Tuning a minibinder for a bacterial PIN domain-containing protein

The target is a bacterial PIN domain-containing protein: MKLTLYLETSVVGAYLDNDDPFRRDLTLRWWEYDLGEYQPFVSPLVYHELEQLAEPYRSAYLNLIRPLPQLPLRDEATMLAAGYVGSGIFQRRFLADAFHVALASVHNIDFFVTWNFGHIASIHRQARVRRFNLISGFPCPIIVTPEFLVMTGI

The starting minibinder is: MSESREDREEREDDDEFLEEVRLLLQVHVPEDPEQAARFIRAIGPLAPSPAAQEQFGDVVAEVFRRERERRRR

Predicted starting complex, target first:
Amino acid sequence: MKLTLYLETSVVGAYLDNDDPFRRDLTLRWWEYDLGEYQPFVSPLVYHELEQLAEPYRSAYLNLIRPLPQLPLRDEATMLAAGYVGSGIFQRRFLADAFHVALASVHNIDFFVTWNFGHIASIHRQARVRRFNLISGFPCPIIVTPEFLVMTGI
Amino acid sequence: MSESREDREEREDDDEFLEEVRLLLQVHVPEDPEQAARFIRAIGPLAPSPAAQEQFGDVVAEVFRRERERRRR
């Protein structure tokens, strides 16, 4: 049985990001050689965020994720994301980031994969999300980067 | 018409909040009045100011109204 992943937009965006070649190359290698060991998901929010990009990047990224199943949107994710912001785990201006985490949580995703250390992957925020999910009755993904997964062989 | 740094920062916070709300509403459009009410109850208390709270209500109502019209076609 494969472990599940949620690919947050920054991971998809890194795949062709020539302005950050070290992150791009690590993401591309991980995607091409390791992703097949997992069951990856994206979401309508990831699609929406990629659809804001200029061509030719918009089409390239949408084609890249087209084979991946999408997590359906749930009211519970909205309520959980509101809880993250209301308790101060996420600032209001990062409500969409909170929604990404909440969506993965309500769908019982094993790993939330992101490059967004400043707004999603901080150690203190991860611990607070885990505690909040436990109290609220939801599972909690392990929030990681592609680099972490490469380094640990998970 | 001098705006203090603190007033500008509050207005910028209001605008950022409303922008995030519009993003979520573009992706997860309420399909019926009960779902819209749950969205309002969950997100509304997060508004950073009374002005943002009022504008939030207007945004949700407009998005819901537009979606109902779209579905009738």
């Amino acid at each position: 049985m494969k472990l599940t992943l949620y690919l947050e937009t920054s991971v998809v965006g890194a795949y062709l990001d020539n302005d950050d070649p070290f992150r791009r190359d690590l993401t591309l290698r991980w995607w091409e050689y390791d992703l097949g060991e997992y069951q990856p998901f994206v979401s309508p929010l990831v699609y929406h965020e990629l659809e804001q990009l200029a061509e030719p990047y918009r089409s390239a990224y949408l084609n890249l994720i087209r084979p991946l199943p999408q997590l359906p949107l749930r009211d519970e994710a909205t309520m959980l994301a509101a809880g993250y912001v209301g308790s101060g785990i996420f600032q209001r201006r990062f409500l969409a980031d909170a929604f990404h985490v909440a969506l993965a949580s309500v769908h019982n995703i094993d790993f939330f994969v992101t490059w967004n250390f400043g707004h999603i992957a901080s150690i203190h925020r991860q611990a607070r999300v885990r505690r909040f999910n436990l109290i609220s009755g939801f599972p909690c993904p392990i929030i990681v980067t592609p680099e972490f997964l490469v380094m640990t062989g998970i | 018409m001098s705006e203090s740094r603190e007033d500008r920062e509050e207005r910028e916070d209001d605008d950022e909040f409303l922008e995030e709300v519009r993003l979520l509403l573009q992706v997860h459009v309420p399909e019926d009045p009960e779902q819209a009410a749950r969205f309002i109850r969950a997100i509304g208390p997060l508004a950073p100011s009374p002005a943002a709270q009022e504008q939030f209500g207007d945004v949700v109502a407009e998005v819901f109204r537009r979606e109902r019209e779209r579905r009738r076609r």

Nothing here was measured, and all structures and binding outcomes are computed predictions.

How does the E16D variant compare with the starting design? E16, in the binder's first helix, rests against target R93. Predicted binding is about the same, so the starting design stays. The shorter aspartate keeps both the negative charge and the contact with R93.

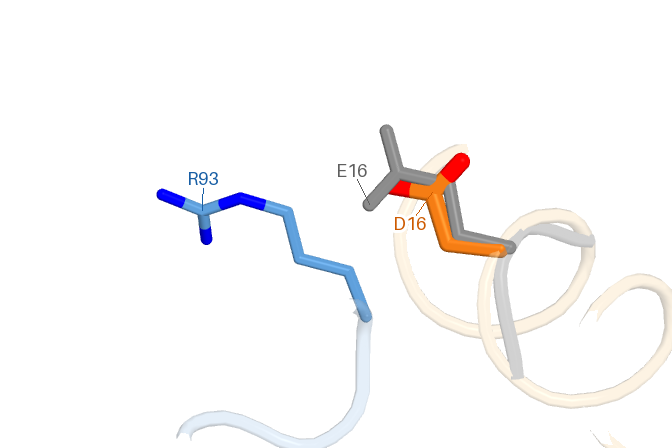
E16D beside target R93, with the old side chain gray, the new one orange and target residues blue. The close-ups each come from a single predicted structure, whose polar contacts are dashed; some don't hold up in repeat predictions, and the text doesn't count them.

What effect does E20W have? Binder E20, a turn further along, touches target R93 and L95 and hydrogen bonds to the backbone of L95 and A96. The substitution is expected to diminish binding sharply. No reliable bound structure emerges, probably because tryptophan cannot reproduce the carboxylate's hydrogen bonds.

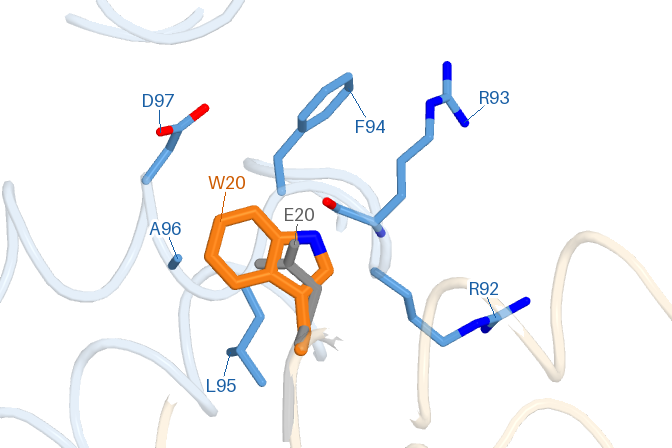
E20W laid onto the earlier pose, with target residues R92 through D97.

Does F17I give a better or a worse binder? F17, also in the first helix, only grazes target R92. The prediction is a much worse binder, with no convincing placement on the target. So light a contact doesn't explain the loss, though the ring may help support the binder's own fold.

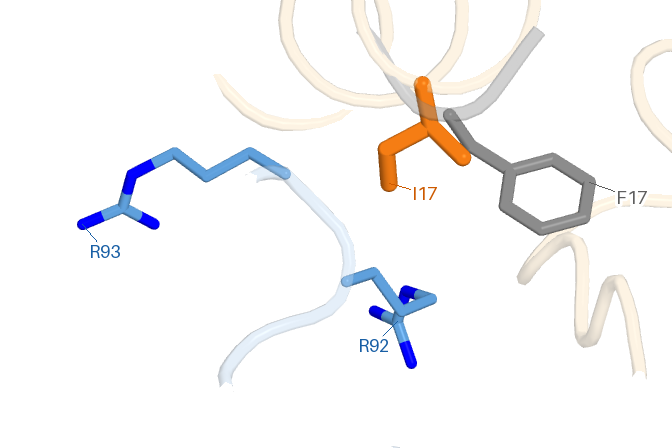
F17I laid onto the earlier pose, near target R92 and R93.

Will binding hold with E20K? This replaces the binder glutamate that hydrogen bonds to the backbone of target L95 and A96. No, predicted binding drops steeply, and the complex becomes uncertain. Lysine cannot accept hydrogen bonds, and it would bring positive charge close to target R93.

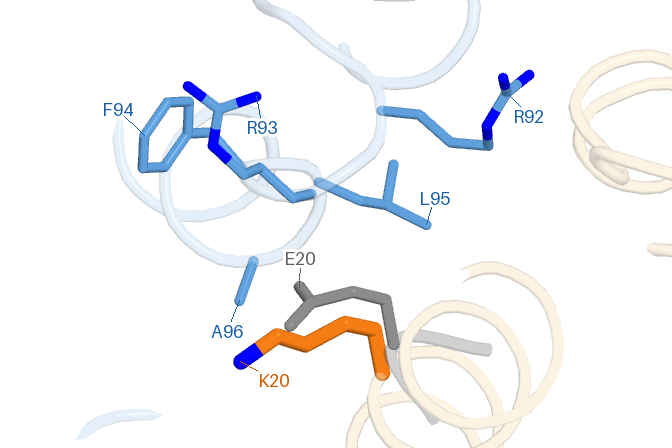
E20K with target residues R92 through A96.

Which way does P48E move binding? P48 lies in a binder loop after the second helix, against target R92. Predicted binding improves, and this becomes the best design so far. The glutamate keeps the contact and adds a salt bridge to R92, as does binder D14, so matching the arginine's charge is the likely benefit. Elsewhere, binder E31 and D32 gain backbone hydrogen bonds to target D75, while binder R38 loses its salt bridge there.

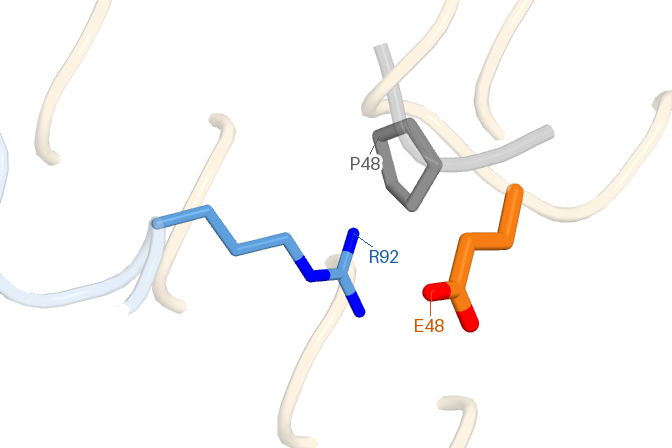
P48E beside target R92.

What should we expect from A42P? In the design now carrying P48E, A42 of the second helix just brushes target A82. Binding is expected to fall a long way, and the model finds no dependable pose. Proline lacks the backbone NH that a helix uses for hydrogen bonding, so it may distort this one.

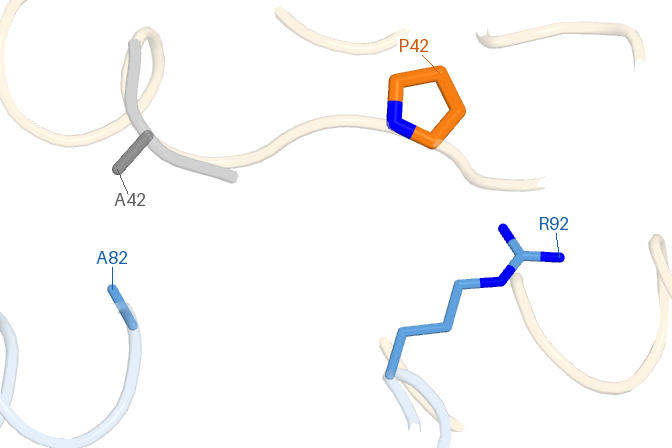
A42P laid onto the earlier pose, with target A82 and R92.

What kind of binder does A47D make? Loop residue A47, next to the binder's new glutamate, makes only glancing contact with target R92. The result is a far weaker predicted binder with no trustworthy bound structure. Being near an arginine is apparently not enough to suit an acid. The loop may need a small side chain here, but the contacts don't settle it.

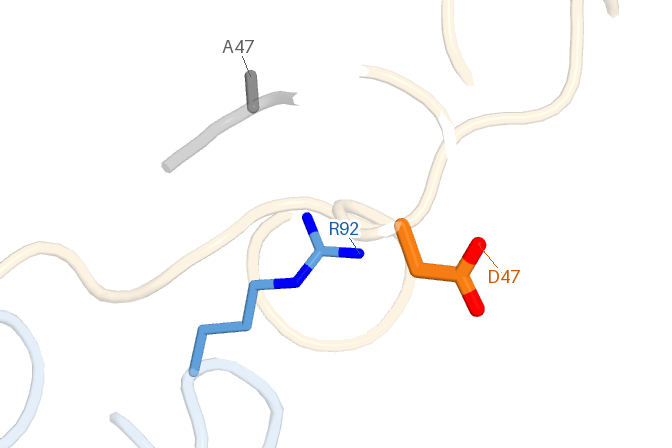
A47D laid onto the earlier pose, near target R92.

Can E20L go in without costing binding? In the best design so far, binder E20 still touches target R93 and hydrogen bonds to the backbone of L95 and A96. No, the predicted loss is large, and the binder's position is unresolved. Like tryptophan and lysine, leucine cannot accept those hydrogen bonds, which points to the carboxylate as the feature that matters.

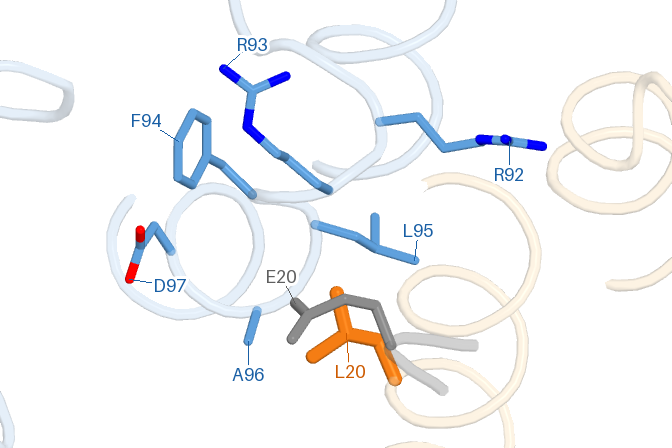
E20L with target residues R92 through D97.

Does E16D help or hurt with P48E in place? Binder E16 still leans on target R93. Predicted binding stays about level, and the substitution is not kept. The aspartate now hardly reaches R93, suggesting that this contact contributes little.

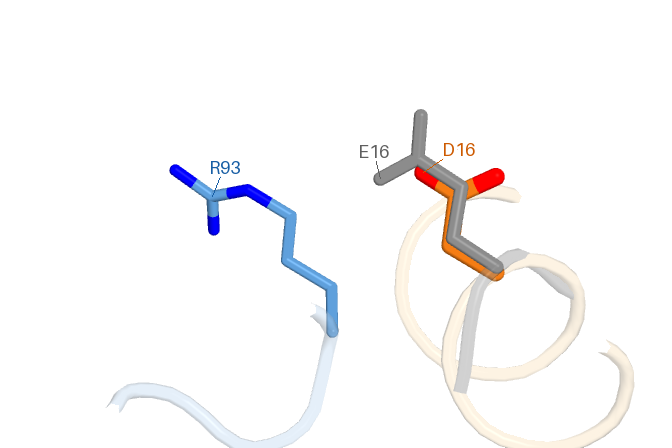
E16D beside target R93.

How does F17M affect binding? Binder F17 now sits more fully against target R92. The substitution is expected to diminish binding greatly, and no credible complex forms in the model. Methionine, like isoleucine, is hydrophobic but lacks a flat aromatic face, which may be what the arginine or the binder's own core needs.

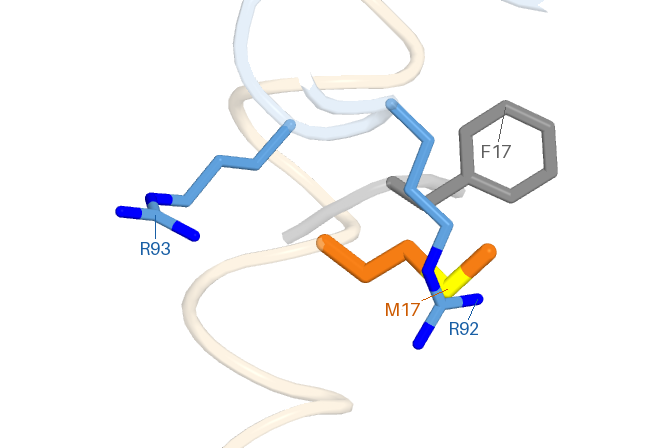
F17M laid onto the earlier pose, near target R92 and R93.

Does E16Y make a stronger or a weaker binder? It puts an aromatic ring where the binder's glutamate meets target R93. The prediction is a weaker binder. Tyrosine still touches R93, so the contacts don't explain the drop, though its bulk may fit poorly.

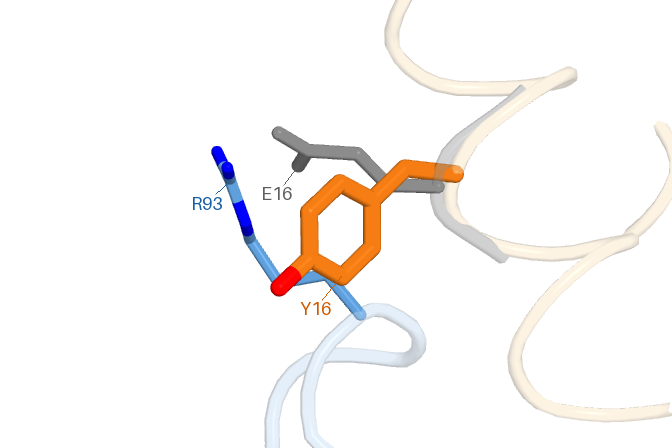
E16Y beside target R93.

Will binding be preserved with E16F? The same binder glutamate, against target R93, becomes a ring without the hydroxyl. No, predicted binding drops. Phenylalanine also keeps the R93 contact, and the shared result suggests that the large ring is the trouble in both cases.

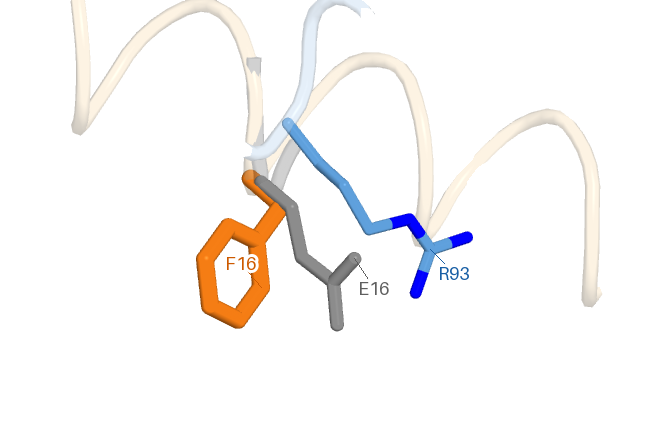
E16F beside target R93.

Does H28I raise or lower binding? H28, late in the binder's first helix, touches target L73 and hydrogen bonds to D75. Predicted binding improves greatly, making P48E + H28I the best design so far. Isoleucine gives up those contacts and settles against target T78, and binder E31 and D32 also lose their hydrogen bonds to D75. Meanwhile, binder L24 gains contacts with target L45 and A96, and binder D13 forms a salt bridge with R92. A nonpolar side chain probably seats the helix better on this largely hydrophobic patch.

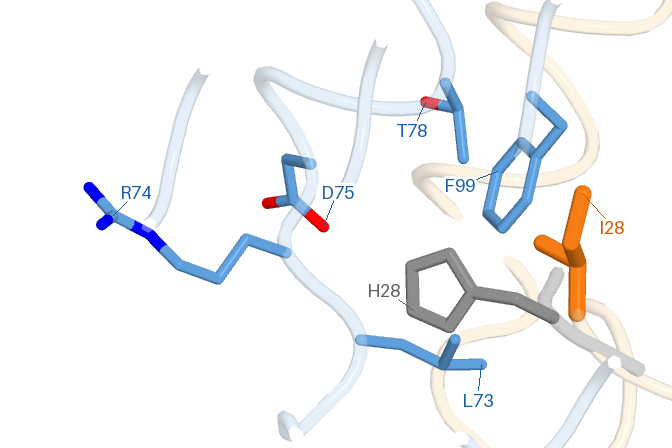
H28I with target L73, R74, D75, T78 and F99.

What is the effect of I43M? Binder I43, in the second helix, rests on target A82. The substitution is expected to enhance binding, and it joins the best design so far. Methionine keeps A82 and also reaches target L95, probably because its longer, flexible chain fills the space better. Binder I28 shifts from T78 to target L73 and F99, and binder E20 regains L95, while binder F39 loses contact with A82 and L95.

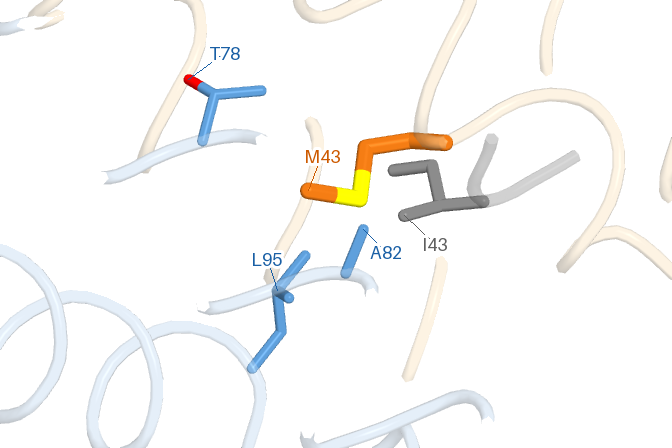
I43M with target T78, A82 and L95.

Is the Q35S variant a better or a worse binder? Q35, in the binder's second helix, hydrogen bonds to the backbone of target L73 and R74 and touches both, along with D75. The variant is predicted to be comparable, so the glutamine stays. Serine makes a hydrogen bond to D75 instead, and binder I28 loses touch with target F99. The new bond may make up for what is lost.

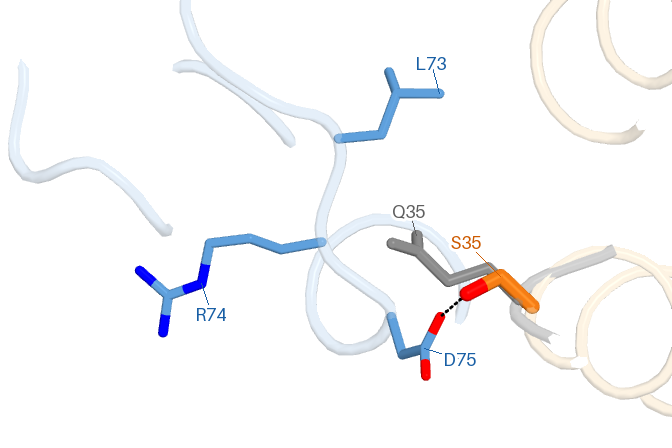
Q35S with target L73, R74 and D75.

Can binding be maintained with E16A? This removes the binder's acidic group next to target R93. Yes, predicted binding holds steady, though without a gain the substitution is not adopted. Alanine still touches R93. The charge therefore seems dispensable, which fits the idea that bulk counted against the aromatic variants.

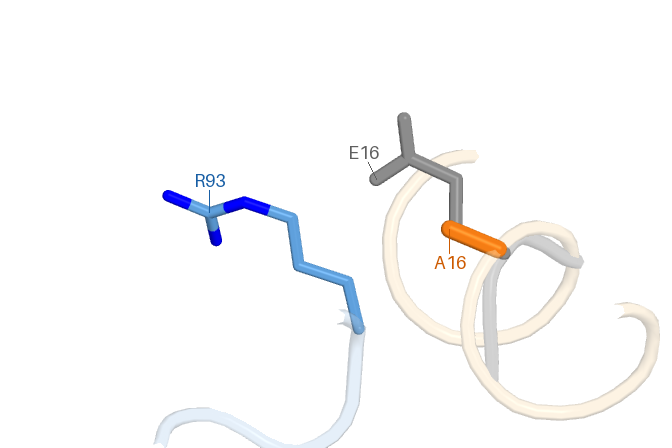
E16A beside target R93.

How does the binder fare with F17E? This swaps the binder's ring against target R92 for an acid. Predicted binding is far worse, with no well-defined pose. Although glutamate could in principle pair with arginine, it fares like isoleucine and methionine, again suggesting that the ring's shape matters.

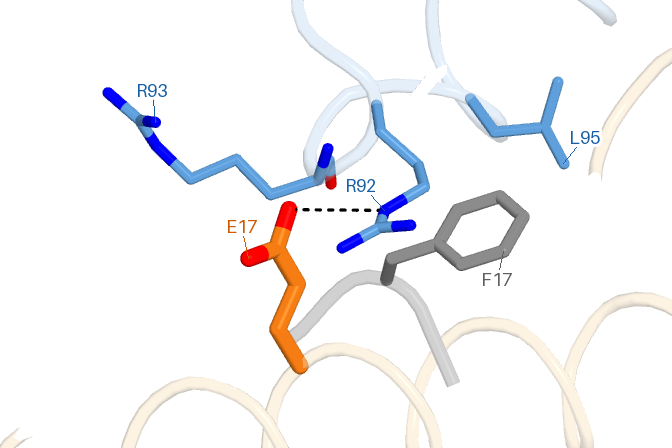
F17E with target R92, R93 and L95.

The best design overall carries H28I + I43M + P48E. It is predicted to bind far better than the starting design, with a confidently modelled interface.

Its sequence is: MSESREDREEREDDDEFLEEVRLLLQVIVPEDPEQAARFIRAMGPLAESPAAQEQFGDVVAEVFRRERERRRR

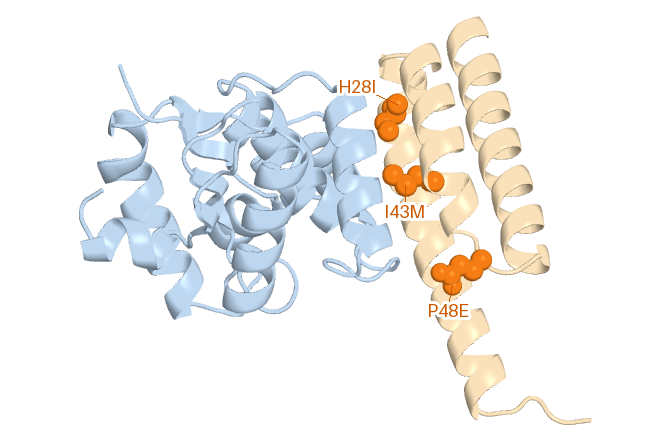
The final complex, with the target pale blue, the binder pale orange and the side chains that differ from the start as orange spheres.

The predictions favor a binder that covers the target's hydrophobic surface with nonpolar side chains. Binder L23, L24 and V27, which were never varied, gather around target L45, while isoleucine at binder position 28 meets L73 and F99, and methionine at 43 meets A82 and L95. The predictions also favor keeping glutamate at binder position 20, for its hydrogen bonds to the backbone of target L95 and A96, and phenylalanine at 17, against R92.

Acidic side chains appear to suit target R92 and R93, but placement matters. Glutamate at binder position 48 is favored, although it is binder D13 and D14 that make the salt bridges there in the final model. Binder position 16 tolerates glutamate, aspartate or alanine, and 35 tolerates glutamine or serine. The predictions argue against replacing binder F17 or E20, and against an aromatic ring at 16, proline at 42 or aspartate at 47.